# Shaping a minibinder against a cell division protein

The target is a cell division protein, or possibly one domain of it, and the binder is a helical miniprotein of 71 residues.

Target sequence: MTTDDIENYFGSTEKVAEFFGITSEAVYQWRNRTGRLIPKGRAAEAAYRTGGKLVFHPDLYEKRSEASVKLKPQEKGVNRG

Starting binder: SIRRLIEEYLERHPNSPDVSMAVAVSEVYEMVRRGQISKEQMIYFIEILKEDEVSPEFRDLLDRVIEEARQ

A model of the two together, with the target as the first chain:
Amino acid sequence: MTTDDIENYFGSTEKVAEFFGITSEAVYQWRNRTGRLIPKGRAAEAAYRTGGKLVFHPDLYEKRSEASVKLKPQEKGVNRG
Amino acid sequence: SIRRLIEEYLERHPNSPDVSMAVAVSEVYEMVRRGQISKEQMIYFIEILKEDEVSPEFRDLLDRVIEEARQ
């Protein structure tokens, strides 16, 4: 989930900041992240809180070492229940 | 209990930028209690949150919740 994706969903940087309870500056700084991706935890939180209207794509965050993570992103329904 | 851990965090840190995540963890835990998702699914969600740059206080909460869930 890129910063642009979530800003388009909520309509403004300020609306995104309000959704997460953080500053607009913090949201703006996400544009400097690799691939302009929002933090992985924020993406997972947003997917849960929007009832799946925002989709969590863990593959966008995966590196080679991801395979050693305790639990793989998969069909277990972990992104939302 | 996990609920008490989360409640204490929210009381001590009401203005933290991590409050919305803490609330989400609470709601996910309630889904576990209702049998809607498994403890393992909740732990997976929490491990994702830990990959972020979160406050030390919130990281400590997440670690404690995982430890308690494994009991």

The site on the target is largely helical, taking in F19, F20, K40, G41, R42, A44, E45, Y48, R49 and P58, with G21, I22, P39 and F56 in loops. The binder meets it with helices 2 and 3 and their neighboring loops. Every structure and outcome here comes from a prediction model, and real binding may behave differently.

Each trial changes the binder and is compared with the current lead, which at first is the starting design.

## Helices 2 and 3 and the flanking loops

What does Q41R do in binder helix 3? It is computed to be neutral and is not kept. Neither glutamine nor arginine holds a steady contact with the target, so the new positive charge has no partner. Elsewhere, binder M21 stops packing against target G41, at no evident cost.

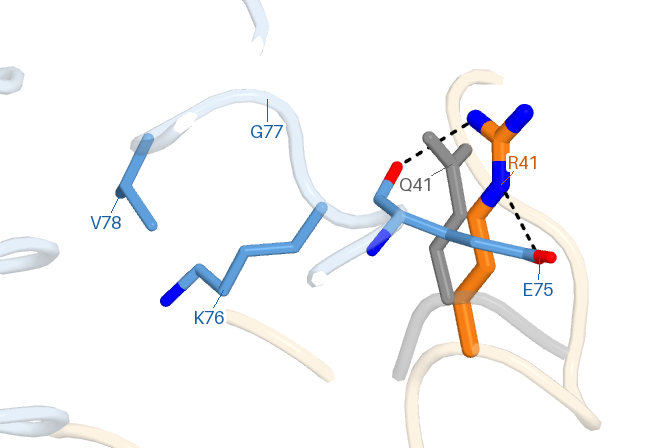
Q41R near target E75, K76, G77 and V78, with the old side chain in gray, the new one in orange and target residues in blue. These views use one predicted model apiece and draw its polar contacts as dashes; the text counts only contacts that most of the models share.

How does E27F fare in helix 2? The substitution is computed to be strongly unfavorable. Binder E27 lies against target Y48 and hydrogen bonds to it, whereas with phenylalanine the model cannot place the binder with confidence. An aromatic ring might seem a natural neighbor for tyrosine, but a bulky, nonpolar one apparently suits this spot poorly.

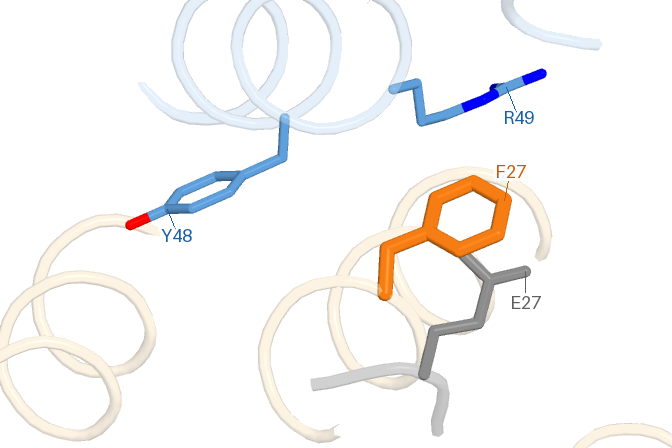
E27F with target Y48 and R49.

Does E40Q, in helix 3, make a difference? Its computed effect is negligible, and the lead stands. Removing the charge alters a side chain that has no lasting contact with the target in either form. Binder M31 settles against target Y48 in this variant, without improving the result.

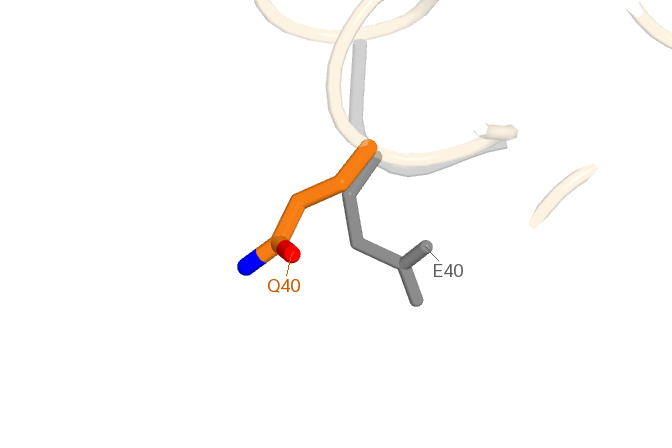
E40Q, with no target residue close enough to draw.

What about E51K, farther along that helix? This one is computed to be strongly unfavorable. Binder E51 packs against target K40 and forms a salt bridge with it, and the lysine variant has no reliable binding mode. The likely cause is that reversing the charge turns attraction into repulsion.

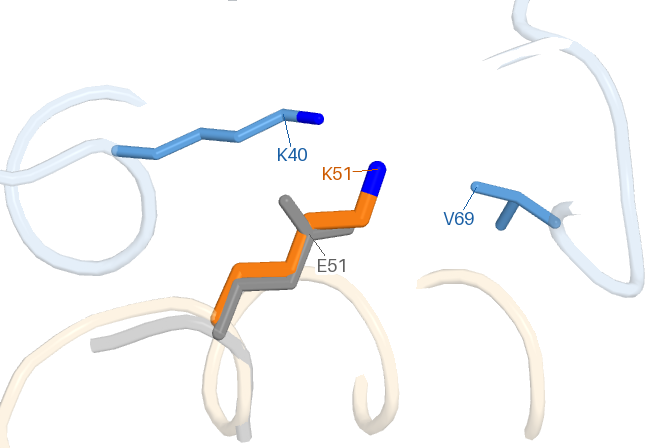
E51K laid onto the earlier design's pose, with target K40 and V69.

What happens with P17A+E47D+D52F, which touches two loops and helix 3? Together they are computed to be highly unfavorable, and the binder's position becomes uncertain. In the lead, binder P17 hydrogen bonds through its backbone to target R42, while E47 has no steady partner. Binder D52 sits against target P39 and G41 and hydrogen bonds to the backbone of K40, G41 and R42. Phenylalanine cannot copy that polar network, making D52F the main suspect, though this trial cannot separate the substitutions.

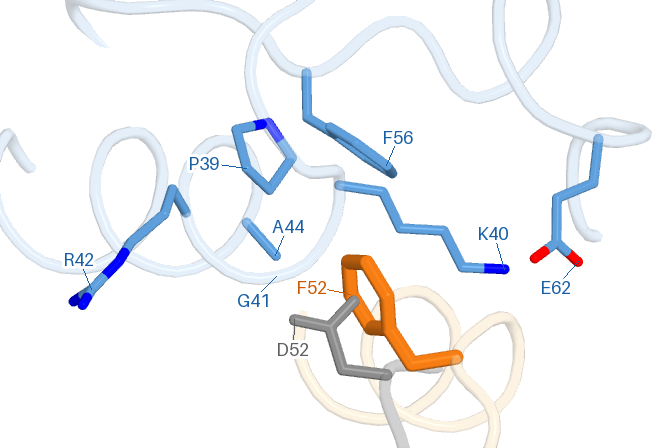
D52F with target P39, K40, G41, R42, A44, F56 and E62.

How does E27R compare with the lead? It is computed to be about even and is set aside. Arginine gives up glutamate's hydrogen bond and packing with target Y48, while binder M21 shifts its packing from target G41 to E45. Those Y48 contacts therefore look dispensable, and their loss alone probably does not explain the phenylalanine result.

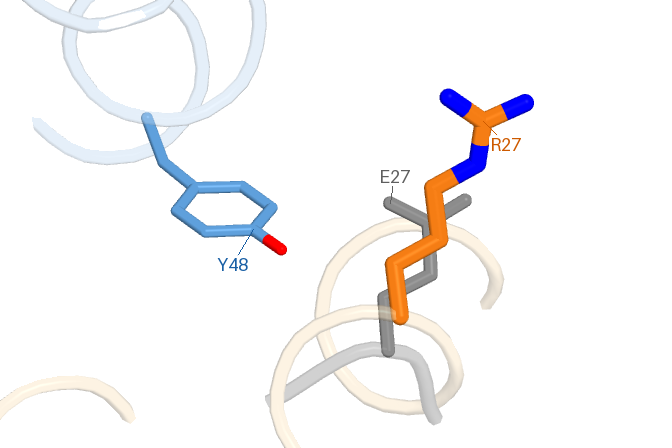
E27R with target Y48.

What does L49K do in helix 3? The computed result is strongly unfavorable. Binder L49 rests on target G41, and with lysine no convincing complex emerges. Glycine has no side chain, so a neighbor can press close to its backbone. Leucine suits such a spot, whereas lysine probably pays for burying a charge near target K40 and R42.

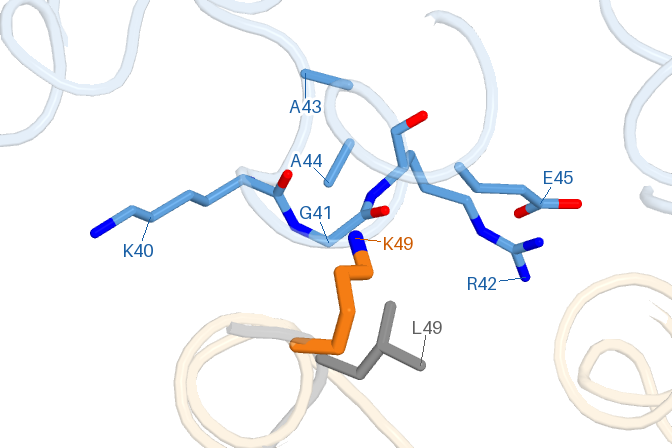
L49K laid onto the earlier design's pose, with target K40, G41, R42, A43, A44 and E45.

Does E40A change anything? It too can be weighed against the starting design, and is computed to be neutral. Alanine stays clear of the target, as glutamate and glutamine do, and binder M31 again comes to rest on target Y48. Binder position 40 seems to matter little, and it remains glutamate.

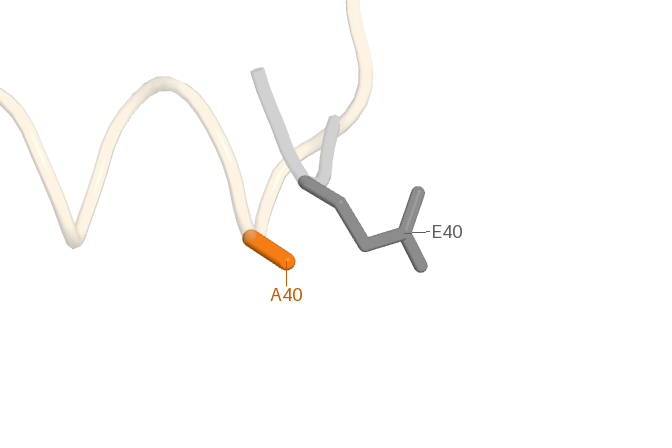
E40A, with no target residue near enough to show.

What comes of S20H in helix 2? It is computed to be very unfavorable. Binder S20 nestles against target F20 and hydrogen bonds to that residue's backbone, as well as to target R42 and E45. With histidine, the model finds no trustworthy arrangement. Histidine can form hydrogen bonds too, but its ring is probably too large for the space that serine's hydroxyl occupies.

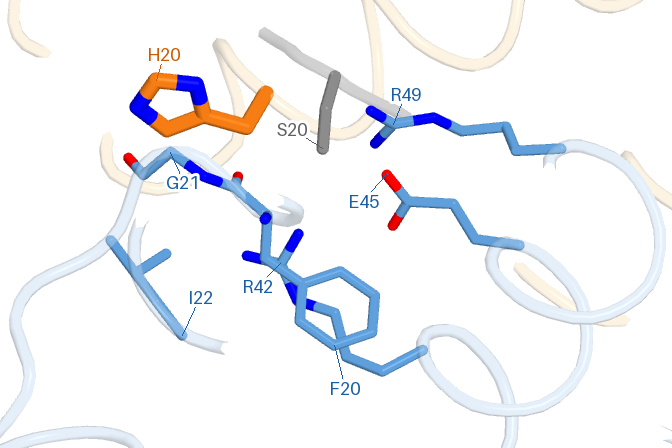
S20H with target F20, G21, I22, R42, E45 and R49.

## Around target Y48 and G41

How does M31R fare, farther along helix 2? It is computed to be favorable and becomes the current lead. Binder M31 only grazes target Y48, while arginine packs against it. A long side chain ending in a flat, charged group can lie along an aromatic ring and still reach water, which may explain the gain.

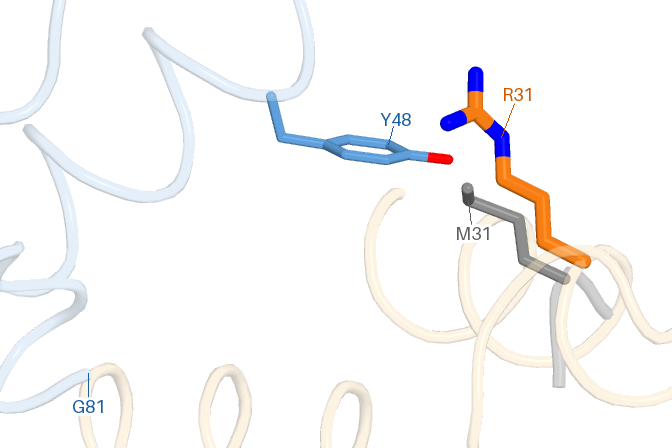
M31R with target Y48 and G81.

With R31 in place, what does E27M do? The substitution is computed to be unfavorable and is dropped. Binder E27 packs on target Y48, whereas methionine leans on target R49. Both nonpolar replacements at position 27 do worse while arginine is tolerated, which suggests a preference for a charged or polar side chain.

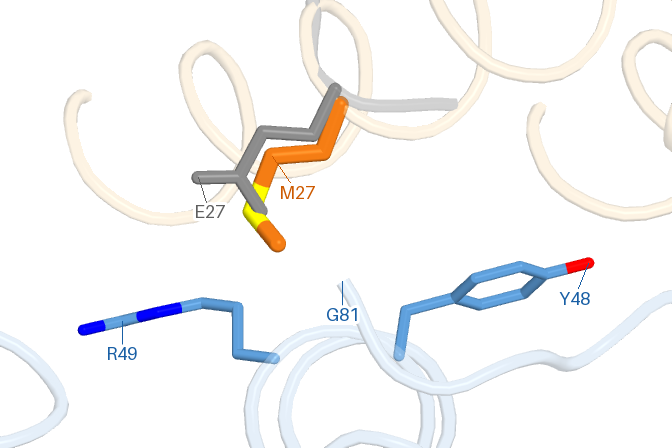
E27M with target Y48, R49 and G81, the old binder laid onto the new pose.

And V28M, next door? It is computed to be favorable, so the current lead now carries M31R+V28M. Both valine and methionine pack against target Y48, and binder R31 loses its own packing on that ring. The contacts alone do not explain the improvement, though a longer, more flexible side chain may fit the tyrosine better.

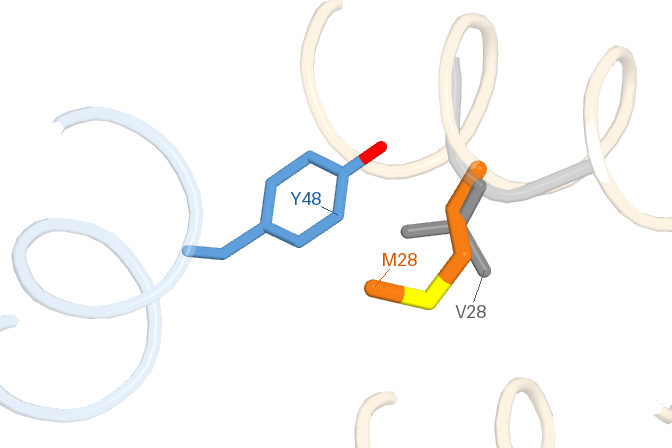
V28M with target Y48.

What is the effect of K39R+I48A+L49V, all in helix 3? The set is computed to be strongly unfavorable. Binder position 39 has no steady target contact before or after. Shortening binder I48 to alanine keeps contact with target K40 but loses target F56, and valine at binder position 49 hardly reaches target G41. Binder Y44 picks up packing on F56, evidently without making up the difference. Thinner hydrophobic packing is a plausible cause, but no single substitution can be blamed.

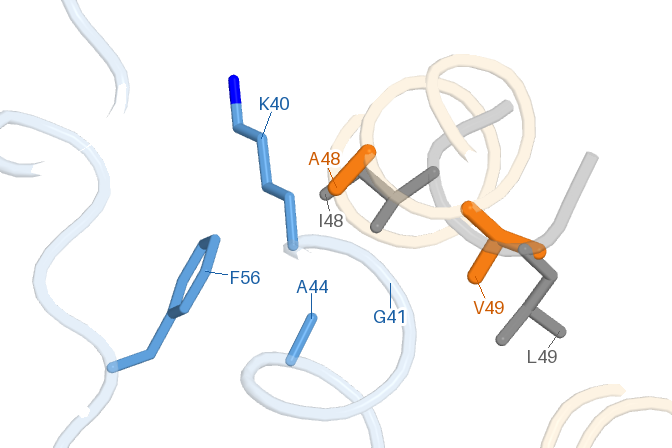
I48A and L49V with target K40, G41, A44 and F56.

## Helix 2 and its neighbors

Does A24T shift the balance? The computed outcome is essentially unchanged, and the lead stays. Binder A24 packs against target Y48 and R49, and threonine retains only the Y48 contact. There appears to be room for a slightly larger side chain, with no clear reward for it.

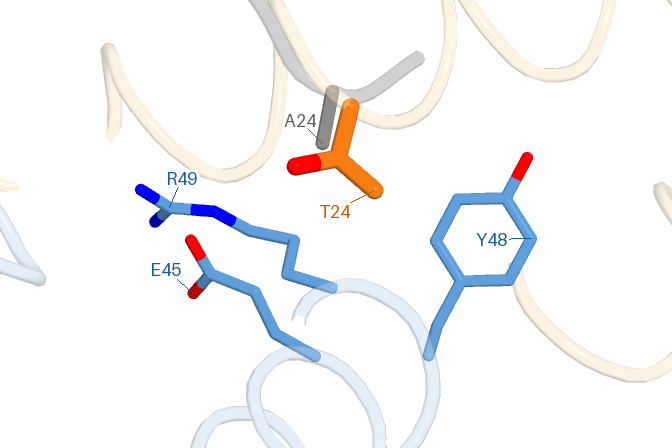
A24T with target E45, Y48 and R49.

How does S20M+M28I+Y44F turn out, across helices 2 and 3? It is computed to be highly unfavorable, with no dependable placement of the binder. Methionine lacks the hydroxyl that binder S20 offers to target F20, R42 and E45. Isoleucine replaces the methionine lying on target Y48, and phenylalanine replaces a tyrosine that merely brushes target F56 and P58. The earlier histidine result points toward S20M, although the other substitutions may contribute.

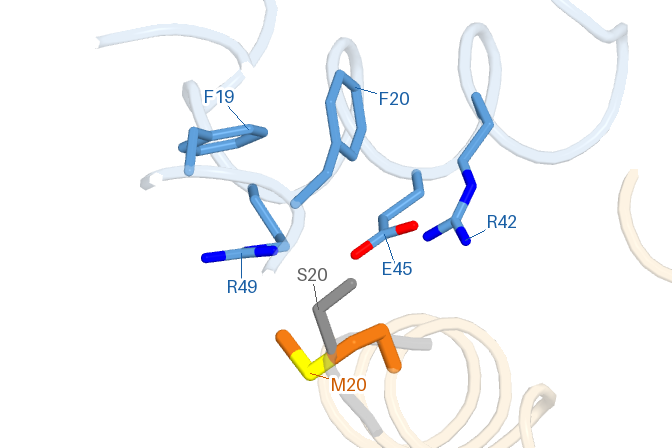
S20M with target F19, F20, R42, E45 and R49.

What about P17E+A24R+R31K, in helix 2 and the loop before it? The combination is computed to be strongly unfavorable. The binder shifts on the target, and position 17 trades its backbone hydrogen bond to target R42 for a faint touch. Binder R24 forms a salt bridge with target E45, but leaves Y48 and sits close to the positive charge of target R49. Binder K31 keeps the hydrogen bond that R31 makes to target Y48 and also packs against the ring.

Meanwhile, binder S20 loses its packing on target F20 and its hydrogen bond to E45. One reading is that the large arginine at position 24 disturbs this network, so that a new salt bridge costs more than it brings. The trial does not isolate that effect.

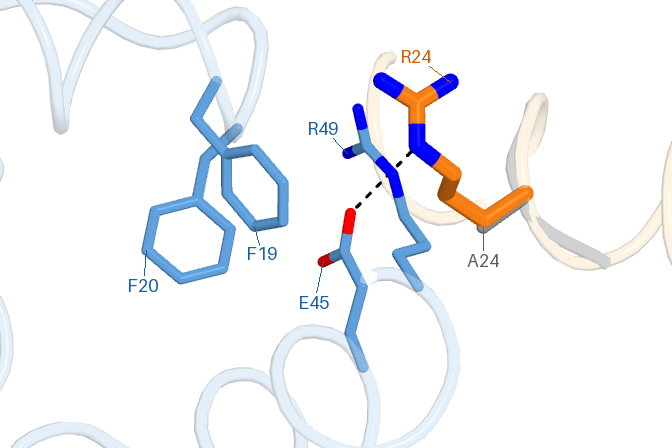
A24R with target F19, F20, E45 and R49, the old binder laid onto the new pose.

What does D18F+A24T+V25A do in the same region? This trio is computed to be favorable, and all of it passes into the current lead. Binder D18, salt-bridged to target R42 in the starting design, by now only skims it, as does phenylalanine. Binder T24 again keeps target Y48 and lets go of R49, and position 25 has no steady target contact in either form. Elsewhere, binder D52 gains packing on target G41.

A24T alone is neutral, so the gain presumably needs one or both of its companions. These small contact changes offer no clear explanation.

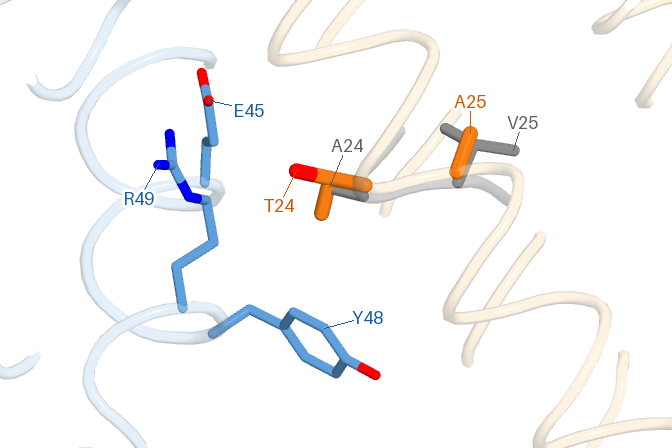
A24T and V25A with target E45, Y48 and R49.

## The loops facing target R42

How does D52L fare in the loop after helix 3? On its own, it is computed to be strongly unfavorable. Leucine still touches target P39, but the packing on G41 and the hydrogen bonds to the backbone of target K40, G41 and R42 disappear. Leucine is close to aspartate in shape, so the missing carboxylate, a good acceptor for backbone NH groups, is the likely cause. That also fits the earlier trial containing D52F.

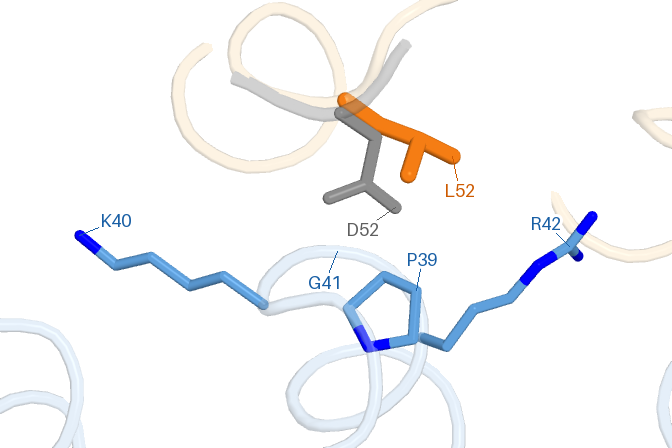
D52L with target P39, K40, G41 and R42.

What does P17D bring to the loop before helix 2? It is computed to make little difference and is not carried forward. Aspartate preserves the backbone hydrogen bond to target R42 and adds packing on target I22. Since that bond uses the binder's main chain, proline itself seems replaceable, and the two earlier combinations that changed it need not have suffered for that reason.

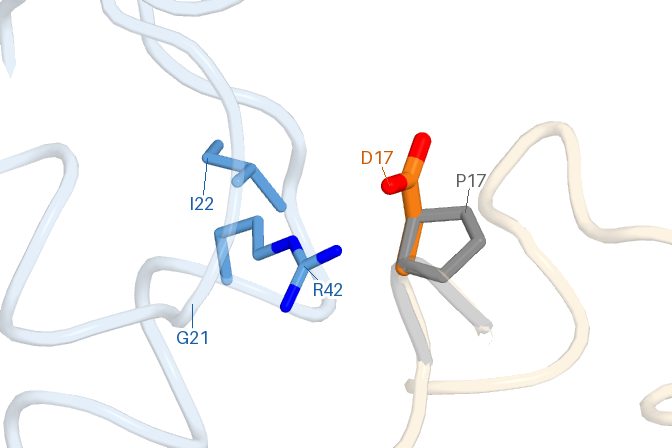
P17D with target G21, I22 and R42.

## What this target wants

The best design carries D18F+A24T+V25A+V28M+M31R. Against the start it is computed to be strongly favorable, and its interface is predicted with confidence.

Final binder: SIRRLIEEYLERHPNSPFVSMAVTASEMYERVRRGQISKEQMIYFIEILKEDEVSPEFRDLLDRVIEEARQ

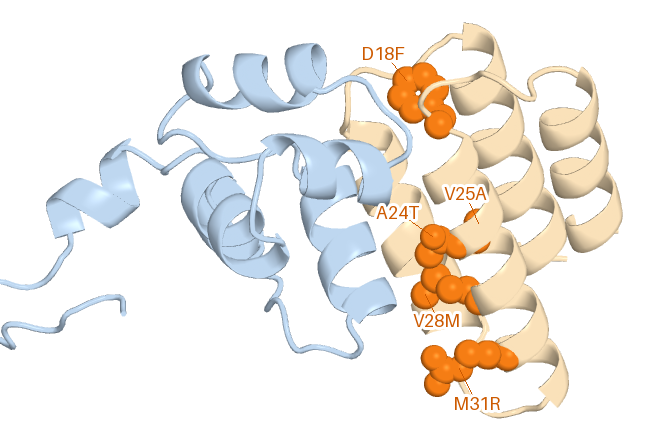
The final complex, with the target in pale blue, the binder in pale orange and side chains that differ from the start as orange spheres.

The predictions favor keeping the binder's polar anchors: a small hydroxyl at S20 for target F20, R42 and E45, a carboxylate at D52 for the target backbone from K40 to R42, and a negative charge at E51 facing target K40. Binder position 17 adds a backbone hydrogen bond to R42 as either proline or aspartate.

They also favor full-sized hydrophobic side chains alongside these anchors, with binder I48 on target K40, A44 and F56, and L49 on G41. Binder M21 and F45, never varied, complete that layer. Around target Y48, the preferred binder residues are a small alanine or threonine at 24, methionine at 28 and arginine at 31, which ends up hydrogen bonding to the tyrosine. Binder positions 40 and 41 appear tolerant.

The predictions argue against bulk at binder position 20, nonpolar side chains at 27 or 52, and lysine at 49 or 51. Less certainly, since the evidence comes from combined substitutions, they discourage arginine at 24 and shrinking 48 and 49 together.